User: A loop isoleucine, flanked by an aspartate and a proline, sits in the site on my target, a GOLD domain-containing protein from Leeuwenhoekiella.

Target: MKIKTLFLIFSAFIAFSCDSISKTTTEESEECIKIETAYVSEVTGELEIEAGSTLDLTVSFPVMSGCGRFNEFKESVSGKTITIEVEAIYEGCICTMDIPIRTTTYAFKPSEKGDYTLKFKSSDSDYIEKTITVN

Starting nanobody: QWQLVESGGGLVQAGGSLRLSCTASGFTFSLYAMGWYRQTAGNEREWVAFILTYGTPLYADSVKGRFTISRDNAKNTVYLQMNSLKPEDTAVYYCAAQGVGPDAELHWGQGTPVTVSS

Numbering runs sequentially along each chain, not by an antibody scheme. How do they meet?

Model: All structures and outcomes here are computed, not measured in the lab. That isoleucine, target I99, lies against binder W47, F50 and L58. The binder's framework covers target M64, M97 and D98, its CDR2 loop reaches target Y39, P62 and I128, and its CDR3 meets target E42 and I101.

User: How does F50R alter the way the binder recognises the target?

Model: Predicted recognition worsens sharply. The CDR2 phenylalanine rests on target I99, whereas the arginine variant has no reliable placement. A charged group is probably a poor substitute for a ring against this hydrocarbon side chain.

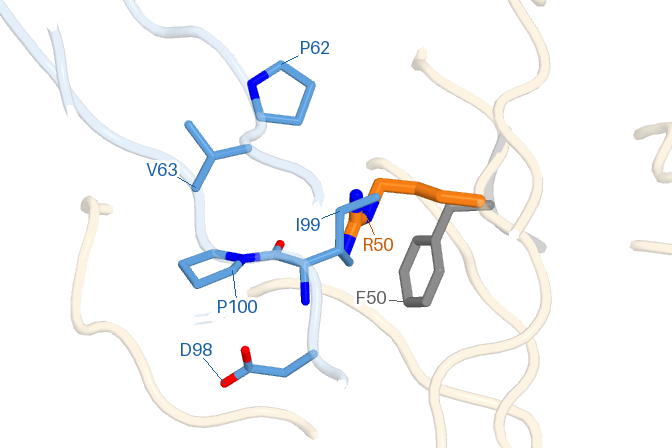
F50R laid onto the earlier pose, with the old side chain gray, the new one orange and target residues, including P62, D98 and I99, blue. In every panel, a dashed line is a polar contact in that particular model; the text follows the consensus of the predictions, so the two can differ.

User: I need a binder at least as good as the running best. Does V100Y clear that bar?

Model: No, it is predicted to fall far short. The CDR3 valine sits against target E42, and with tyrosine no convincing complex emerges. The ring may be too bulky beside that strand.

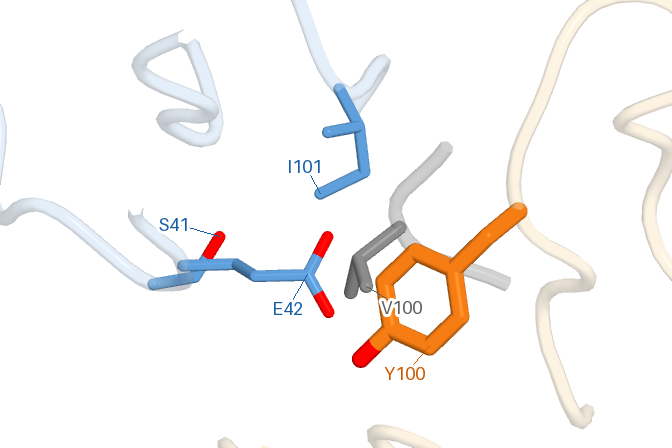
V100Y laid onto the earlier pose, near target S41, E42 and I101.

User: What's the binding verdict on A33M+G99F+V100S?

Model: Favorable: stronger predicted binding makes this the running best. In CDR1, alanine has no consistent contact, while the longer methionine reaches target I99 and I101. Binder F99 only grazes target I101, as the glycine does. Binder S100 trades valine's contact with target E42 for a backbone hydrogen bond to target S41. Both the nonpolar cover and the bond could help, but their effects cannot be separated.

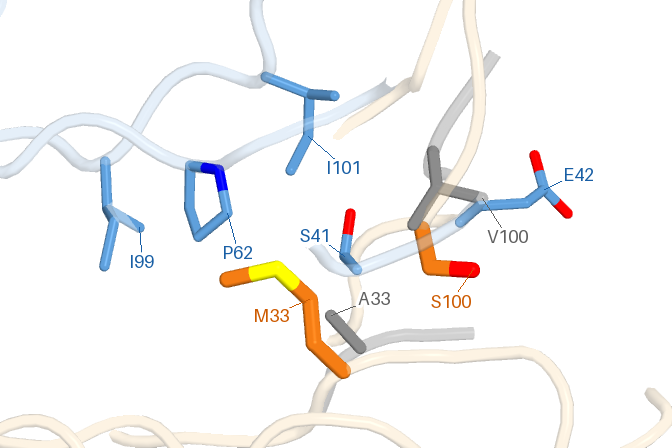
V100S and A33M with target S41, E42, P62, I99 and I101.

User: What does L58I+S100G+G101P do to recognition?

Model: It is predicted to become much worse. In the running best, binder L58 nestles among target Y39, P62, M64 and I99, binder S100 bonds to target S41, and binder G101 brushes target E42, S60 and I101. The variant cannot be placed with confidence, and either the reshaped side chain or altered CDR3 flexibility could be responsible.

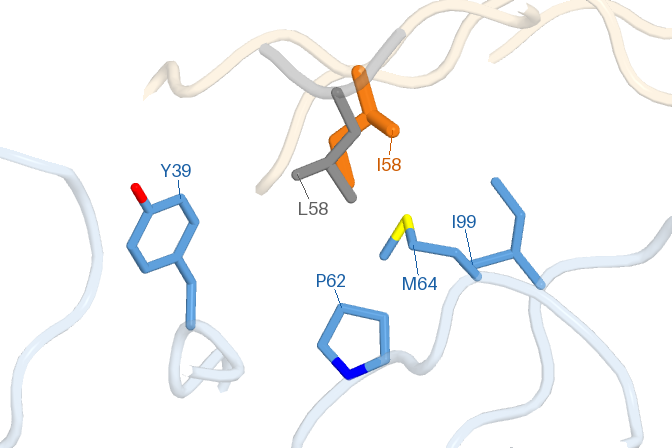
L58I with target Y39, P62, M64 and I99.

User: Does M33F+F50M+T56Y at least match the running best?

Model: No, it falls well below in the prediction, with no dependable pose. It alters binder M33 and F50, which both cover target I99, and binder T56, which touches target Y39 and S123 and hydrogen-bonds to the backbone of target S122. The new rings may crowd these spots, though no single change can be blamed.

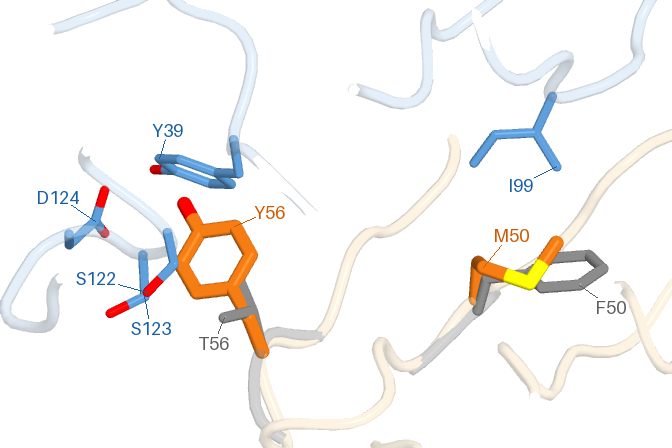
T56Y and F50M laid onto the earlier pose, near target Y39, I99, S122 and S123.

User: What's the verdict on L58Y?

Model: Unfavorable: much weaker predicted binding. Leucine fits the nonpolar patch of target Y39, P62, M64 and I99, while the tyrosine variant finds no clear position. A large, rigid ring with a hydroxyl probably does not fit there.

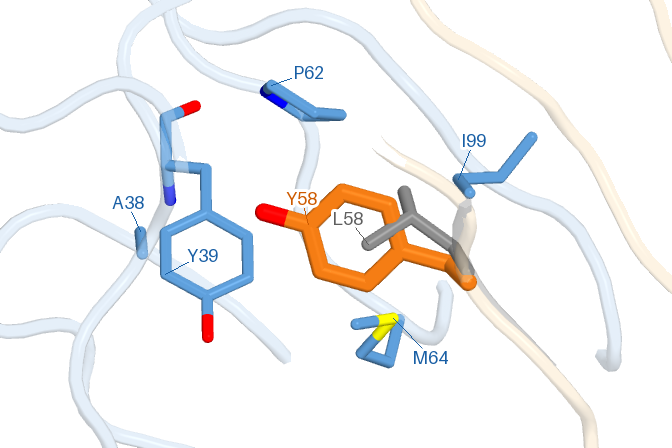
L58Y laid onto the earlier pose, near target Y39, P62, M64 and I99.

User: How does L58R+S100D+G101Y affect recognition?

Model: Modelled recognition deteriorates greatly, leaving no trustworthy contacts to read. Arginine brings charge to leucine's nonpolar patch, aspartate puts an acid near target E42, and tyrosine adds bulk where glycine skims the surface. Any of these might contribute.

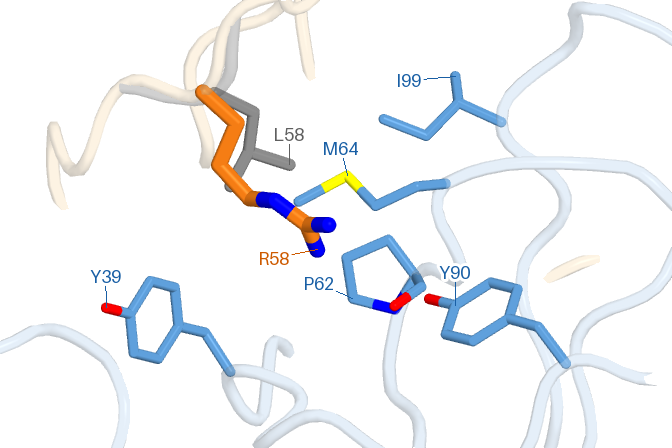
L58R laid onto the earlier pose, near target Y39, P62, M64, Y90 and I99.

User: Does P102Q clear the bar?

Model: Yes, it is predicted to roughly match the running best, which keeps its proline. Either CDR3 residue leans on target T103, so glutamine's amide seems to add little.

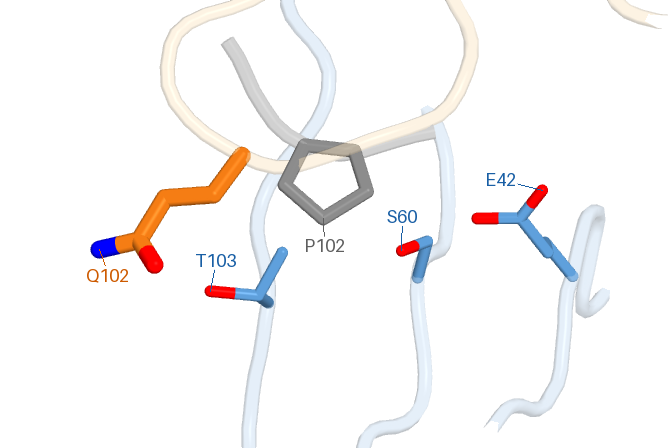
P102Q with target E42, S60 and T103.

User: And the verdict on Y54R?

Model: Favorable: binding is predicted to strengthen, and the change carries forward. Tyrosine and arginine both lie against target I128 from CDR2, so the contacts do not explain the gain. A positive charge may suit this acidic stretch of the target.

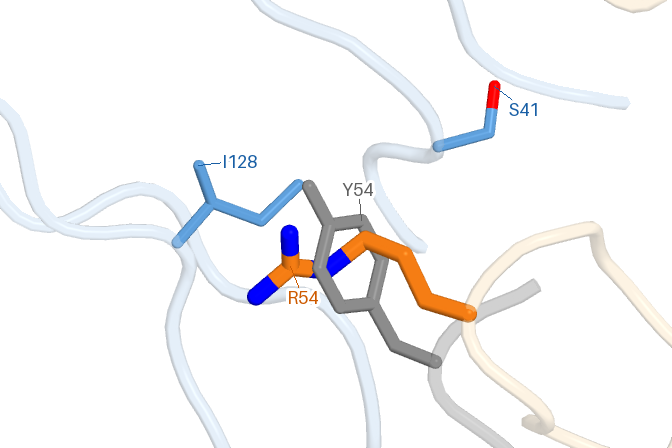
Y54R with target S41 and I128.

User: How does recognition respond to M33W?

Model: It worsens greatly in the prediction. Methionine fits against target I99 and I101, but tryptophan leaves the binder's position uncertain. A slim, flexible chain probably follows these branched residues better than a broad ring system.

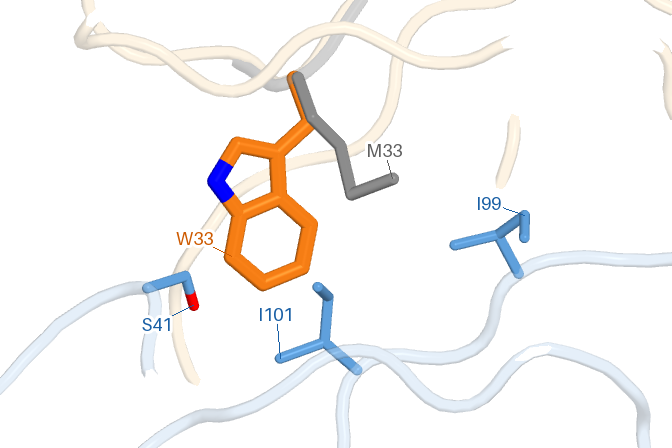
M33W laid onto the earlier pose, near target S41, I99 and I101.

User: Is L58I alone as good as the running best?

Model: No, it is predicted to fall short. Leucine here touches target Y39, P62 and M64. Isoleucine keeps target M64 and picks up I99 but loses Y39 and P62. Although binder S100 regains its backbone bond to target S41, branching closer to the backbone appears to fit this patch less well.

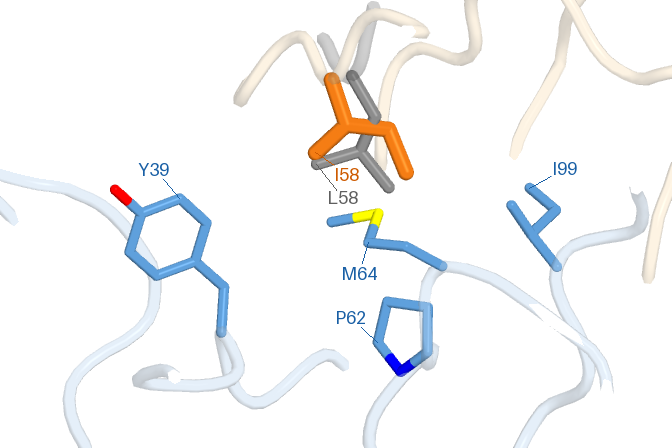
L58I with target Y39, P62, M64 and I99.

User: What's the verdict on S100G alone?

Model: Unfavorable: far weaker predicted binding, with no reliable pose. In the running best, the serine only brushes target S41, E42, S60 and I101, so lost contacts hardly explain the drop. Glycine may make CDR3 too flexible to hold its shape.

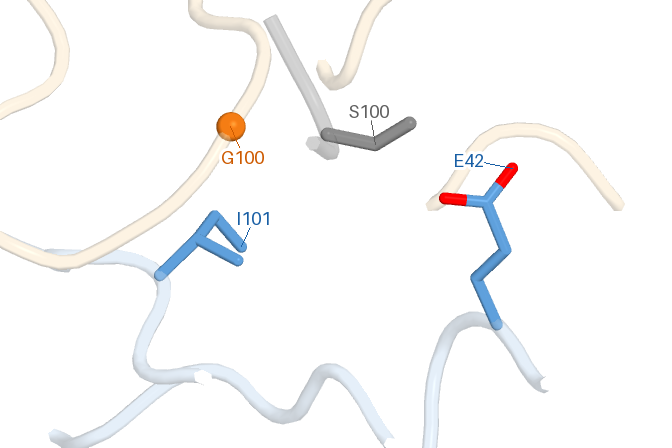
S100G laid onto the earlier pose, near target E42 and I101.

User: How does Q98R alter recognition?

Model: Predicted recognition improves, giving a new running best. Arginine keeps glutamine's hydrogen bond to the backbone of target I99, adds a salt bridge to target D98 and rests on target I101. Binder Y37 gains a hydrogen bond to target D98 and binder S100 recovers its bond to target S41, while binder L52 leaves target P62. Pairing the loop's acid with a long, positive side chain plausibly drives the gain.

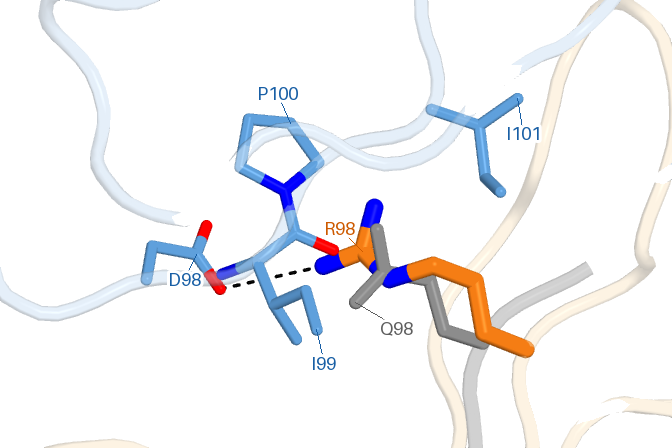
Q98R with target D98, I99, P100 and I101.

User: Does P102S measure up to the running best?

Model: Yes, it is predicted to surpass it, and is kept. Proline lies on target T103, whereas serine merely grazes target I101, but the backbone of binder G101 now hydrogen-bonds to target E42 and S60. Binder R98 shifts its packing from target I101 to I99, binder M33 loses target I99, and binder A104 loses target I101. Since glutamine brings no gain in an earlier background, removing proline may not be enough; a small residue may let the loop settle.

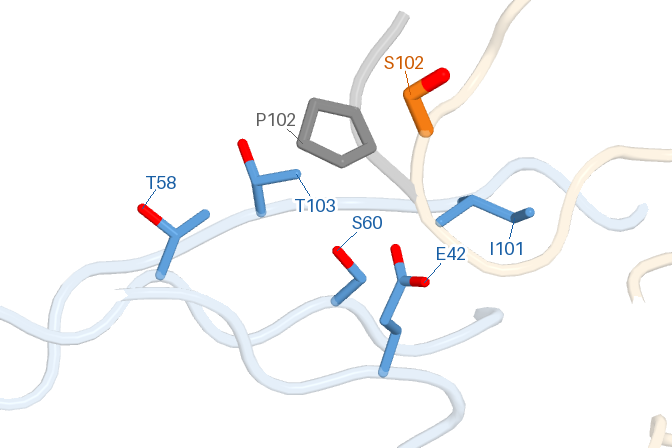
P102S with target E42, S60, I101 and T103.

User: What's the binding verdict on L58I+R98K+G101K?

Model: Unfavorable: much weaker binding is expected, and no credible pose emerges. L58I is already unfavorable alone. Lysine may not reproduce binder R98's combined hold on target D98 and I99, and a side chain at binder 101 could disrupt the backbone bonds to target E42 and S60. Their shares in the loss are unknown.

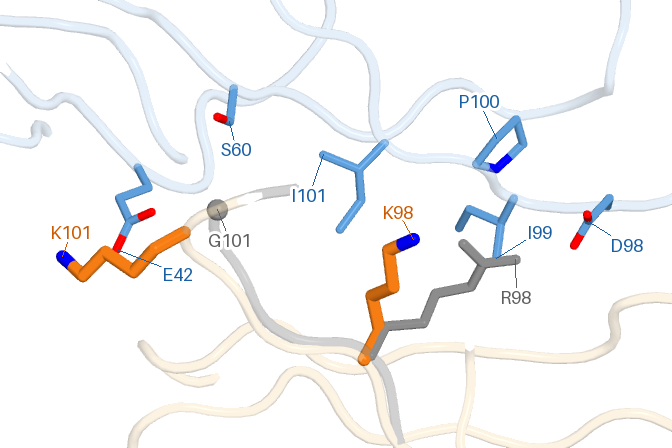
R98K and G101K laid onto the earlier pose, near target E42, S60, D98 and I99.

User: Which design is best overall?

Model: The one carrying A33M+Y54R+Q98R+G99F+V100S+P102S, predicted to be far better than the start, with a confidently modelled interface.

Its sequence: QWQLVESGGGLVQAGGSLRLSCTASGFTFSLYMMGWYRQTAGNEREWVAFILTRGTPLYADSVKGRFTISRDNAKNTVYLQMNSLKPEDTAVYYCAARFSGSDAELHWGQGTPVTVSS

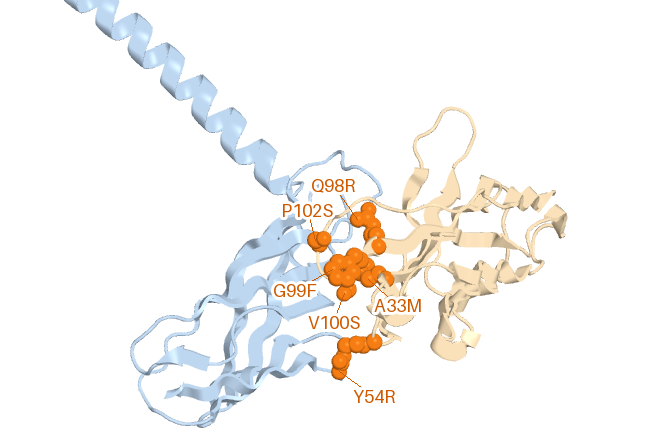
The whole final complex, with the target pale blue, the binder pale orange and side chains that differ from the start as orange spheres.

User: What does this target want from a binder?

Model: The predictions favor well-fitted nonpolar side chains at the centre: binder F50 on target I99, binder L58 on target Y39, P62 and I99, and binder M33 on target P62 and I101. Binder W47, never varied, covers target M64 and M97 through I99.

Around that centre, they favor arginines near acids. Binder R98 pairs with target D98, which also bonds to binder Y37. In the final model, binder R54 pairs with target D126 and bonds to the backbone of target Y127, while binder T56 holds the backbone of target S122. In CDR3, they favor the small S100, G101 and S102, a stretch whose backbone bonds to target S41, E42 and S60.

They disfavor arginine at binder 50, tryptophan at 33, tyrosine or isoleucine at 58, and tyrosine or glycine at 100. Replacing binder T56, R98 or G101 also fares poorly, though only combinations test those changes.